# Changing a helical minibinder against a Nocardia recombinase family protein

The target is a recombinase family protein from Nocardia, possibly just one domain of it.

Target sequence: MRRRPAAVGYLRRDVSGARQQWDEVLIRSLAQRFGYDLSKTVVFGAETEDTVGRLMNVARRLGTDAVIVPSAAHFDGDVPGELVQVCDVITVAPEYTYARRPSSPFADEVQGPRPA

Starting binder: ESMLDMFKRFMRELGFDDEEFARREYRKMREKLRASGMDEEEMEREMKRMMRELLEEMRASQQ

Modelled complex:
Amino acid sequence: MRRRPAAVGYLRRDVSGARQQWDEVLIRSLAQRFGYDLSKTVVFGAETEDTVGRLMNVARRLGTDAVIVPSAAHFDGDVPGELVQVCDVITVAPEYTYARRPSSPFADEVQGPRPA
Amino acid sequence: ESMLDMFKRFMRELGFDDEEFARREYRKMREKLRASGMDEEEMEREMKRMMRELLEEMRASQQ
Repeated sequence: MRRRPAAVGYLRRDVSGARQQWDEVLIRSLAQRFGYDLSKTVVFGAETEDTVGRLMNVARRLGTDAVIVPSAAHFDGDVPGELVQVCDVITVAPEYTYARRPSSPFADEVQGPRPA
Repeated sequence: ESMLDMFKRFMRELGFDDEEFARREYRKMREKLRASGMDEEEMEREMKRMMRELLEEMRASQQ
């Protein structure tokens, strides 16, 4: 049986607020529709330090192809380029994919999120 | 039933047309809301409000 690409959900509890359970539904729904095997959703609080570094560690350990997040607000409005070097990052609202961009000697100018 | 049908429609408007998955997600949502202490009337009110708010927000984000 061929394995599906792997995904990890991500959200900040303080950004989701009262809608956290709904954000989790949105993440699971997108993973299902896109054909990902979603292992879990990582939830961090406001006091969590180095959320991006910790998320990257989780993504590496799980062999993650994509991180799925409700919106860029969970990265303070900017999807980190260092995360996109490791895996795809997919937002639900707006629905958008920051395709993985590994470093290369000549590709520094073609990185970062694409504005809507 | 009425709430489940509304939830299925909500999922379809998000681009998600898998009824069995929608039914499972509906069940999970009800379990979470019930565990938080809501009765049936409170759950219906909360779910209708959130579905409306999320659809409005997602439509606005795509413009």

The site has a helical face made of target Q21, W22, V25, L26, R28, S29, Q32 and R33. Loops contribute target A18, R19 and V92 through E95. The binder has three helices and 63 residues. Nothing here is measured: the structures and all effects on binding are model predictions. Each mutant is made from, and compared with, the baseline, the best design so far.

## 1. D18N+K28R+L54S

Binder D18, in a loop, grazes target Q32. K28, on helix 2, sits near the like charge of target R28, and L54, on helix 3, rests against target W22. The mutant is predicted to show far weaker binding than the baseline.

It has no reliable modelled placement. L54S is a plausible culprit, since a small polar serine cannot cover a tryptophan ring as leucine does, but the changes are not separated here.

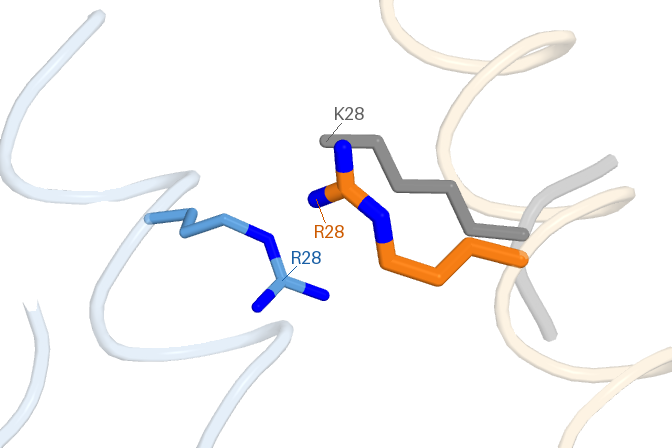
Binder K28R beside target R28, with the old side chain in gray, the new one in orange and the target in blue. Only one of the repeated predictions is pictured each time, with dashes for its possible hydrogen bonds; the text goes by what most predictions agree on, which may be fewer bonds.

## 2. K32A+L54S

K32, on binder helix 2, leans against target Q21, while L54 meets target W22. For this binder, the pair is predicted to hinder binding severely.

Again the model cannot place the binder with confidence. Both mutants so far share L54S, which adds to the suspicion, although alanine also removes most of the side chain that reached target Q21.

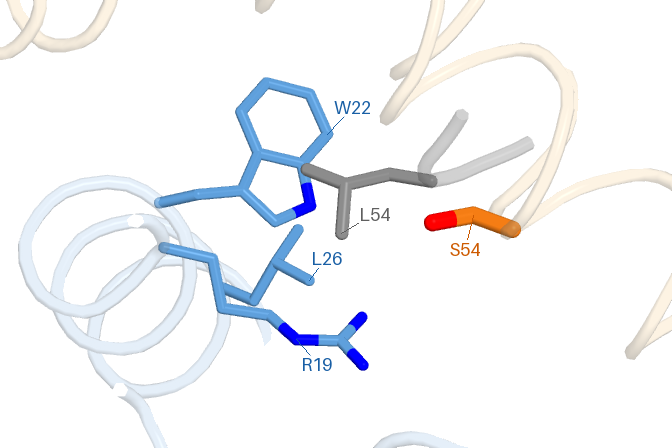
Binder L54S with target R19, W22 and L26.

## 3. F21D+M29K+M50N

On binder helix 2, F21 lies across target R28, S29 and Q32, and M29 touches target Q21 and W22. M50, on helix 3, contacts target R19 and W22. The mutant is expected to be much less able to bind.

No dependable complex emerges. Three nonpolar side chains become charged or polar at once, probably making the binding face costly to bury.

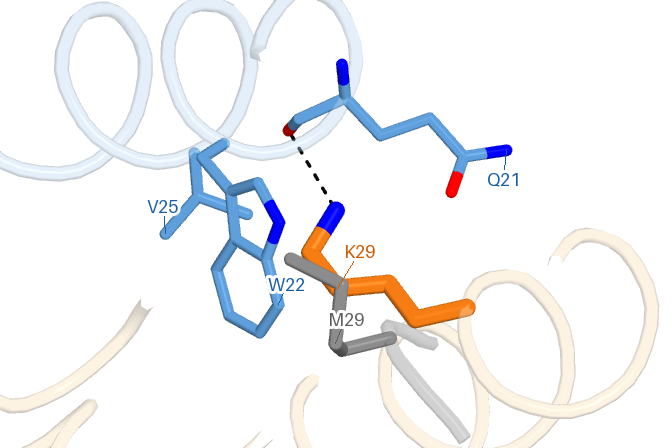
Binder M29K with target Q21, W22 and V25.

## 4. L54M+S61D

Both changes are on binder helix 3, where L54 touches target W22 and S61 touches target P94. This mutant shows weaker predicted binding than the baseline.

M54 reaches target R19, W22 and L26, but D61 makes no lasting contact. Binder M58 also loses target V92, and binder Q62 loses target P94. The end of the helix seems to loosen, perhaps because aspartate suits a nonpolar proline poorly, though the more flexible methionine could contribute.

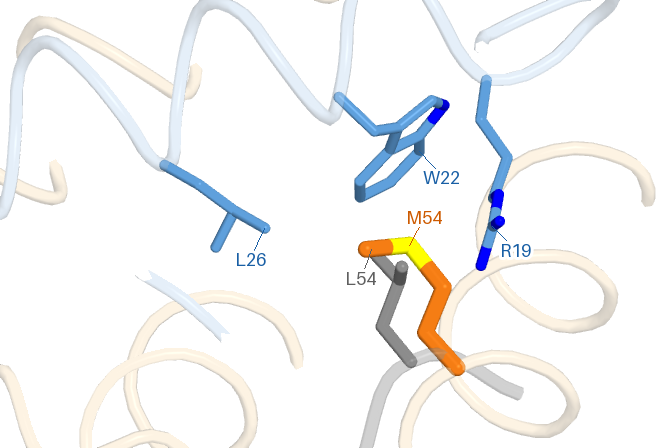
Binder L54M with target R19, W22 and L26.

## 5. M11R+M29Y+L54E

M11, on binder helix 1, rests on target V25. M29 contacts target Q21 and W22, and L54 contacts that same tryptophan. Together the changes are predicted to hinder binding greatly.

The binder's position becomes uncertain. Two charges and a bulky ring arrive at a largely nonpolar patch, and any of them could be responsible.

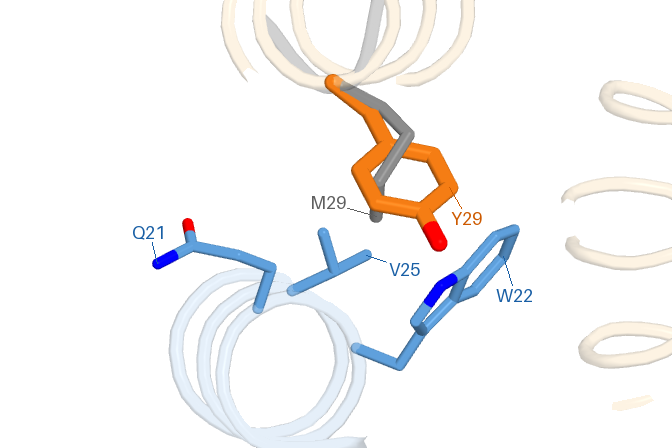
Binder M29Y, overlaid on the earlier design's pose, with target Q21, W22 and V25.

## 6. M29I

Binder M29, which touches target Q21 and W22, changes alone. The mutant is expected to be about as able to bind as the baseline.

I29 keeps target W22 and trades target Q21 for V25. A branched hydrophobic side chain of similar size apparently does the same job. The baseline keeps methionine.

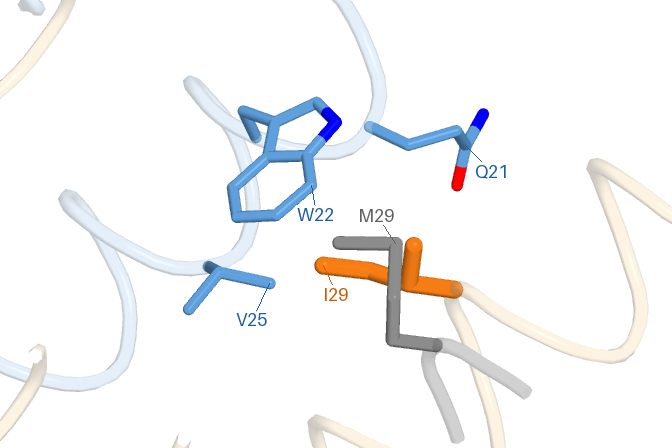
Binder M29I with target Q21, W22 and V25.

## 7. F7Y+E25D

F7, on binder helix 1, sits against target W22. E25, on helix 2, lies along target R28 and forms a salt bridge with it. The mutant's computed binding is far weaker than the baseline's.

The model finds no convincing arrangement, although both changes look conservative. Tyrosine may put a hydroxyl where it lacks a partner, and the shorter aspartate may fall short of the arginine.

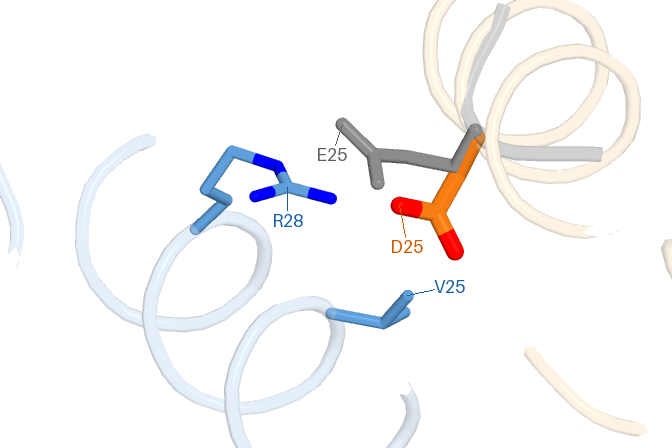
Binder E25D, overlaid on the earlier design's pose, with target V25 and R28.

## 8. M29V+E57Y+Q62K

Binder M29 touches target Q21 and W22. On helix 3, E57 forms a salt bridge with target R19, and Q62 meets target P94. The combination is predicted to hinder binding sharply.

V29 retains only target W22, Y57 lies against target A93, and K62 has no stable contact. Losing the salt bridge is a likely cost, compounded by thinner packing at the other two positions.

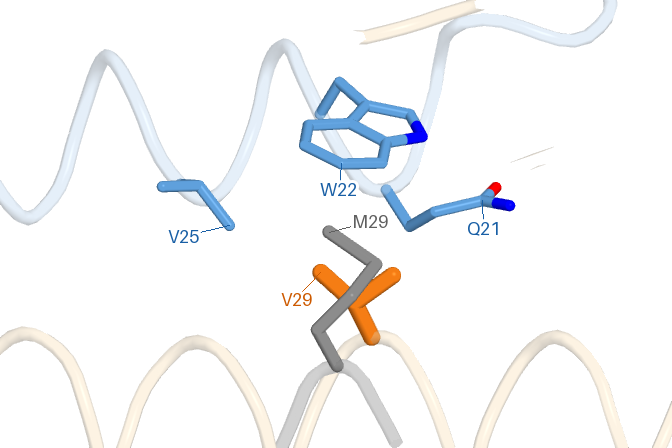
Binder M29V with target Q21, W22 and V25.

## 9. D18N+K28R+A60R

Binder D18 brushes target Q32, K28 is near target R28, and A60, on helix 3, has no regular target contact. The mutant is expected to be better able to bind, and it becomes the baseline with all three changes.

N18 still only brushes target Q32, and R60 stays clear of the target. Binder R28 now lies against target R28. Arginines can stack their flat ends despite their like charges, which may help, but no single change can be credited. Since D18N and K28R also appear in mutant 1, L54S looks more clearly like the problem there.

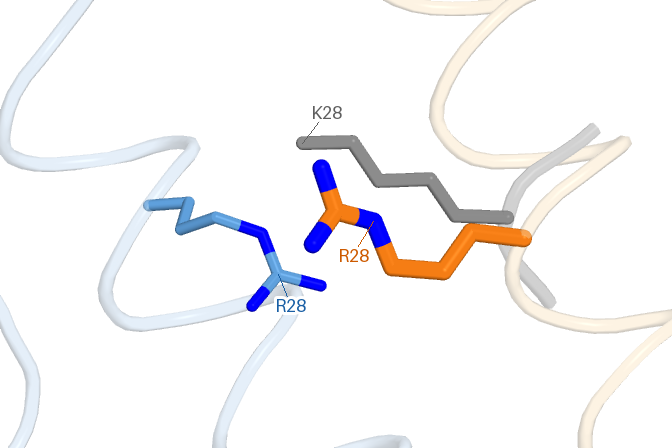
Binder K28R beside target R28.

## 10. M11L+E46F

Binder M11 contacts target V25, while E46, on helix 3, makes no consistent contact. This mutant is predicted to show stronger binding than the baseline, and both changes carry forward.

F46 joins the side chains around target W22. L11 only skims target V25 and S29, and binder L14 loses its contact with target L26. Extra nonpolar cover for the tryptophan is the likeliest gain, although E46F is not tested alone.

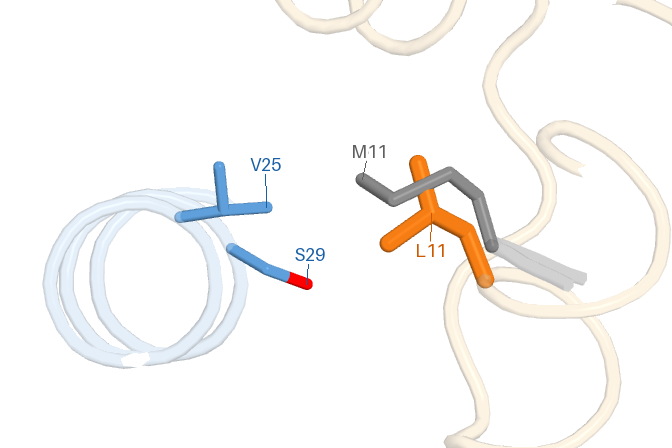
Binder M11L with target V25 and S29.

## 11. M50K+M58W

On binder helix 3, M50 touches target R19 and W22, and M58 touches target V92 and A93. For this binder, the pair is predicted to hinder binding heavily.

K50 contacts target A18 and W22, while W58 makes only glancing contact with target V92 and E95. Lysine brings a positive charge into the neighborhood of target R19, and tryptophan may be too bulky to settle against the loop.

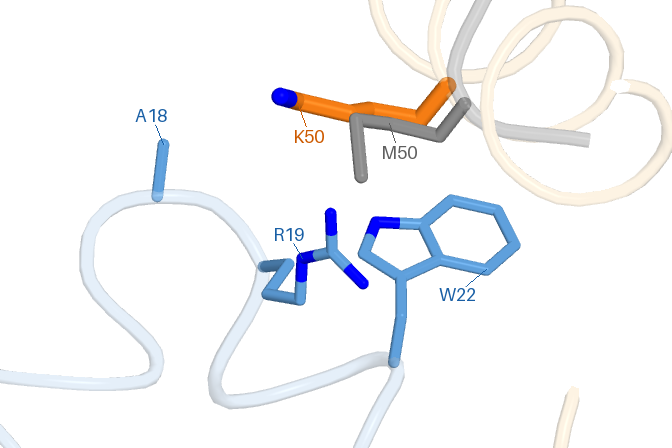
Binder M50K with target A18, R19 and W22.

## 12. F16Y+F46Y+M50R

F16, in the binder's first loop, lies against target Q32 and R33. F46 touches target W22, and M50 touches target R19 and W22. The mutant is expected to be less able to bind.

The old contacts survive, and hydrogen bonds appear: Y16 to target Q32, and Y46 to target W22 and the backbone of target A18. However, R50 places its charge close to target R19. That repulsion may outweigh the new bonds, which gain little if they merely replace bonds to water.

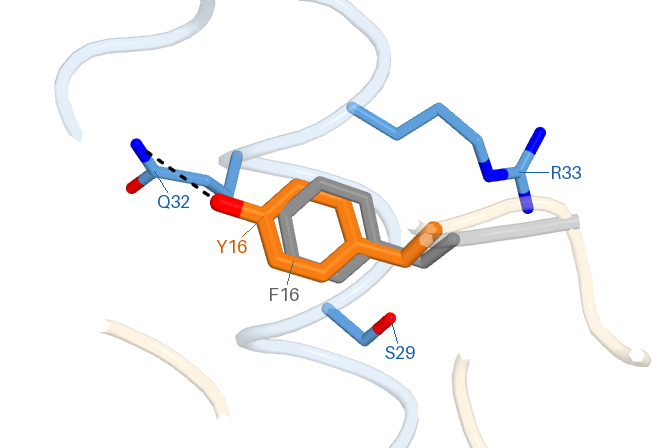
Binder F16Y with target S29, Q32 and R33.

## 13. F10Y+S61M+Q62F

F10, on binder helix 1, contacts target W22. Near the binder's C-terminus, S61 touches target A93 and P94, and Q62 touches target P94. The mutant shows far weaker modelled binding than the baseline.

Y10 stays on the tryptophan, but M61 hardly reaches target A93 and F62 makes no lasting contact. Binder M58 loses target V92 and A93, while binder L14 gains target L26 and binder F46 gains target A18. The larger side chains may lift the helix end off the loop, though the new hydroxyl on Y10 could also cost something.

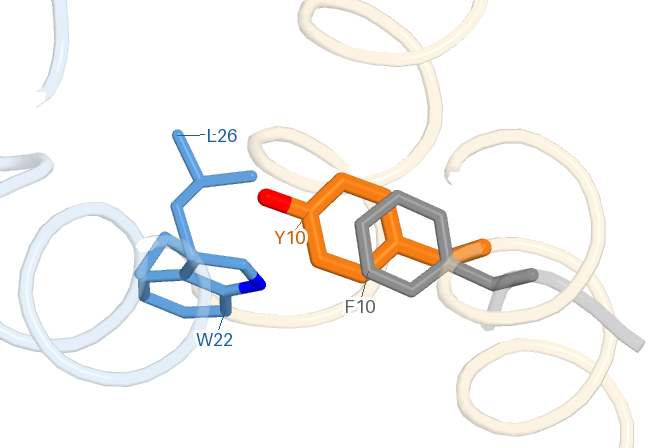
Binder F10Y with target W22 and L26.

## 14. M50K

Binder M50, in contact with target R19 and W22, now changes alone. M50K is predicted to hinder binding.

K50 touches only target W22. A charged tip probably fits poorly between the tryptophan and the positive target R19, consistent with the arginine in mutant 12. The drop is smaller than in mutant 11, suggesting that M58W adds its own penalty there.

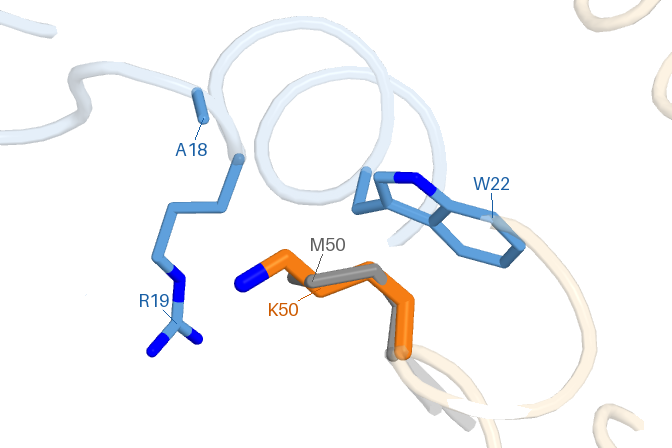
Binder M50K with target A18, R19 and W22.

## 15. M6A

M6, on binder helix 1, has no persistent contact with the target. The mutant is expected to be roughly as able to bind as the baseline.

A6 also stays off the target, and binder F16 picks up target S29. Alanine suits a helix, and the larger side chain seems dispensable here. The change is not kept.

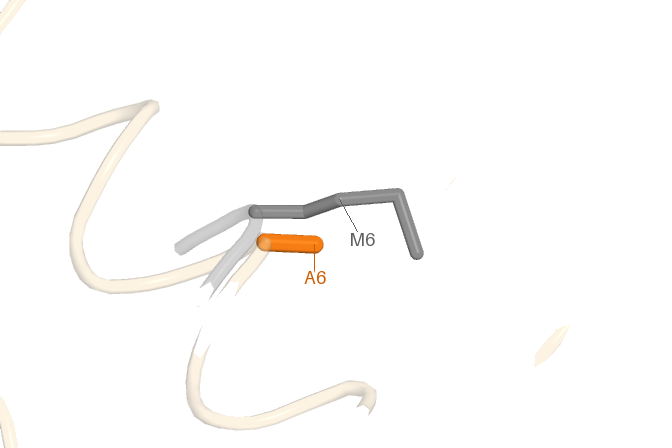
Binder M6A, with no target residue near enough to be drawn.

## 16. F16V

Binder F16 lies against target Q32 and R33. The F16V mutant shows stronger predicted binding than the baseline, and it takes over that role.

V16 contacts target S29 and Q32. Binder L14 regains target L26 and forms a backbone hydrogen bond with target R33. Farther away, binder Q62 gains target E95, while binder M58 loses target V92 and A93. The smaller side chain probably lets the loop and the end of helix 1 sit closer to the target helix.

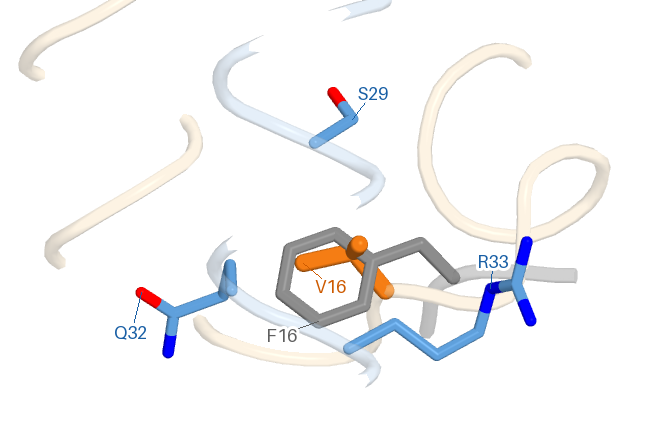
Binder F16V with target S29, Q32 and R33.

## 17. F7Q

Binder F7 is one of the side chains surrounding target W22. For this binder, F7Q is predicted to hinder binding severely.

Q7 leaves the tryptophan and only grazes target V25, while binder L14 gains target S29. This lone change suggests that the nonpolar ring is central to the interface, which also fits the result for the F7Y-containing mutant 7.

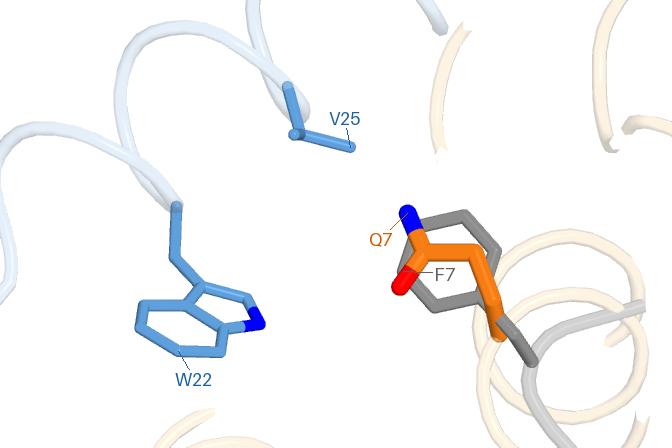
Binder F7Q with target W22 and V25.

## 18. L14M+V16P+Q62K

Binder L14 touches target L26 and hydrogen-bonds through its backbone to target R33. V16 meets target S29 and Q32. Q62 contacts target P94 and E95 and hydrogen-bonds to the latter's backbone. The mutant is expected to be far less able to bind.

No trustworthy placement is found. Proline restricts the backbone and may distort the loop, while the other changes could disturb contacts at both ends of the site.

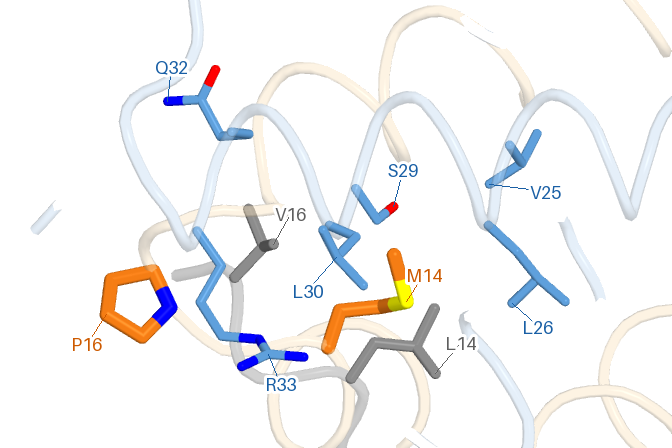
Binder L14M and V16P, overlaid on the earlier design's pose, with target V25, L26, S29, L30, Q32 and R33.

## 19. F46M

Binder F46 rests against target W22. The F46M mutant is predicted to show binding on par with the baseline.

M46 keeps that contact, suggesting that this position needs nonpolar bulk more than an aromatic ring. The baseline keeps phenylalanine.

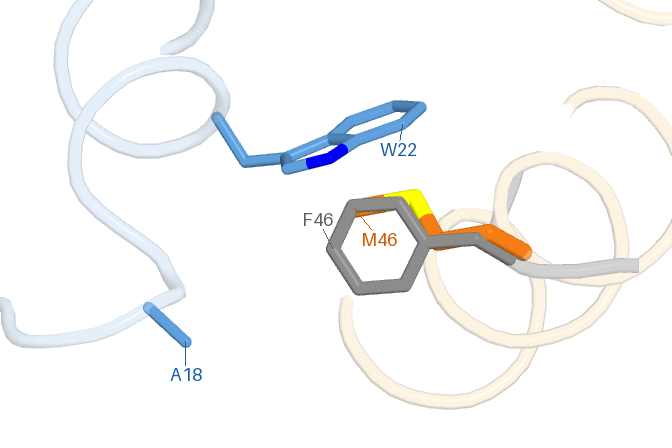
Binder F46M with target A18 and W22.

## The best design

Mutant 16 is the best overall, carrying M11L+F16V+D18N+K28R+E46F+A60R. It is predicted to bind far better than the starting binder, and its interface is modelled with confidence.

Final sequence: ESMLDMFKRFLRELGVDNEEFARREYRRMREKLRASGMDEEEMERFMKRMMRELLEEMRRSQQ

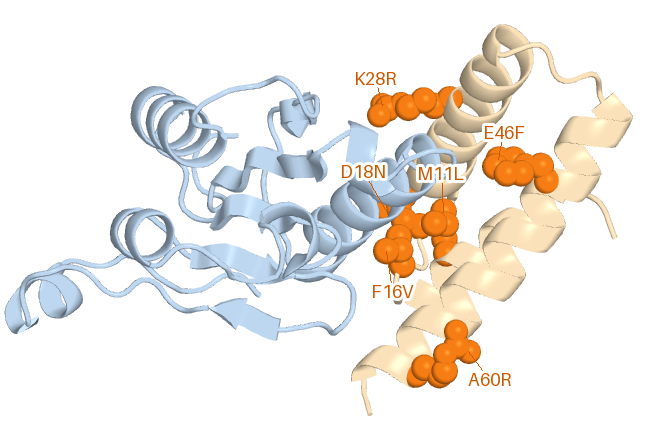
The final complex, with the target in pale blue, the binder in pale orange and side chains that differ from the start as orange spheres.

## What this target wants

The predictions favor a hydrophobic pocket around target W22, built from binder F7, F10, M29, F46, M47, M50, M51 and L54. Isoleucine serves about equally at 29, as does methionine at 46. Glutamine at 7 and lysine at 50 each weaken predicted binding alone, and every mutant replacing L54 fares worse, though always alongside other changes.

Along the target helix, the predictions favor compact valine over phenylalanine at binder 16, with L14 against target L26 and F21 across target R28, S29 and Q32. At the edges, they favor keeping glutamates at binder 25 and 57 to pair with target R28 and R19, and keeping binder S61 and Q62 against the loop around target P94. The evidence for F21 and these edge positions comes only from combined changes.

The modelled results argue against polar or charged groups in the tryptophan pocket, positive charge near target R19, and bulky replacements at the end of binder helix 3. Extra hydrogen bonds do not by themselves ensure better predicted binding.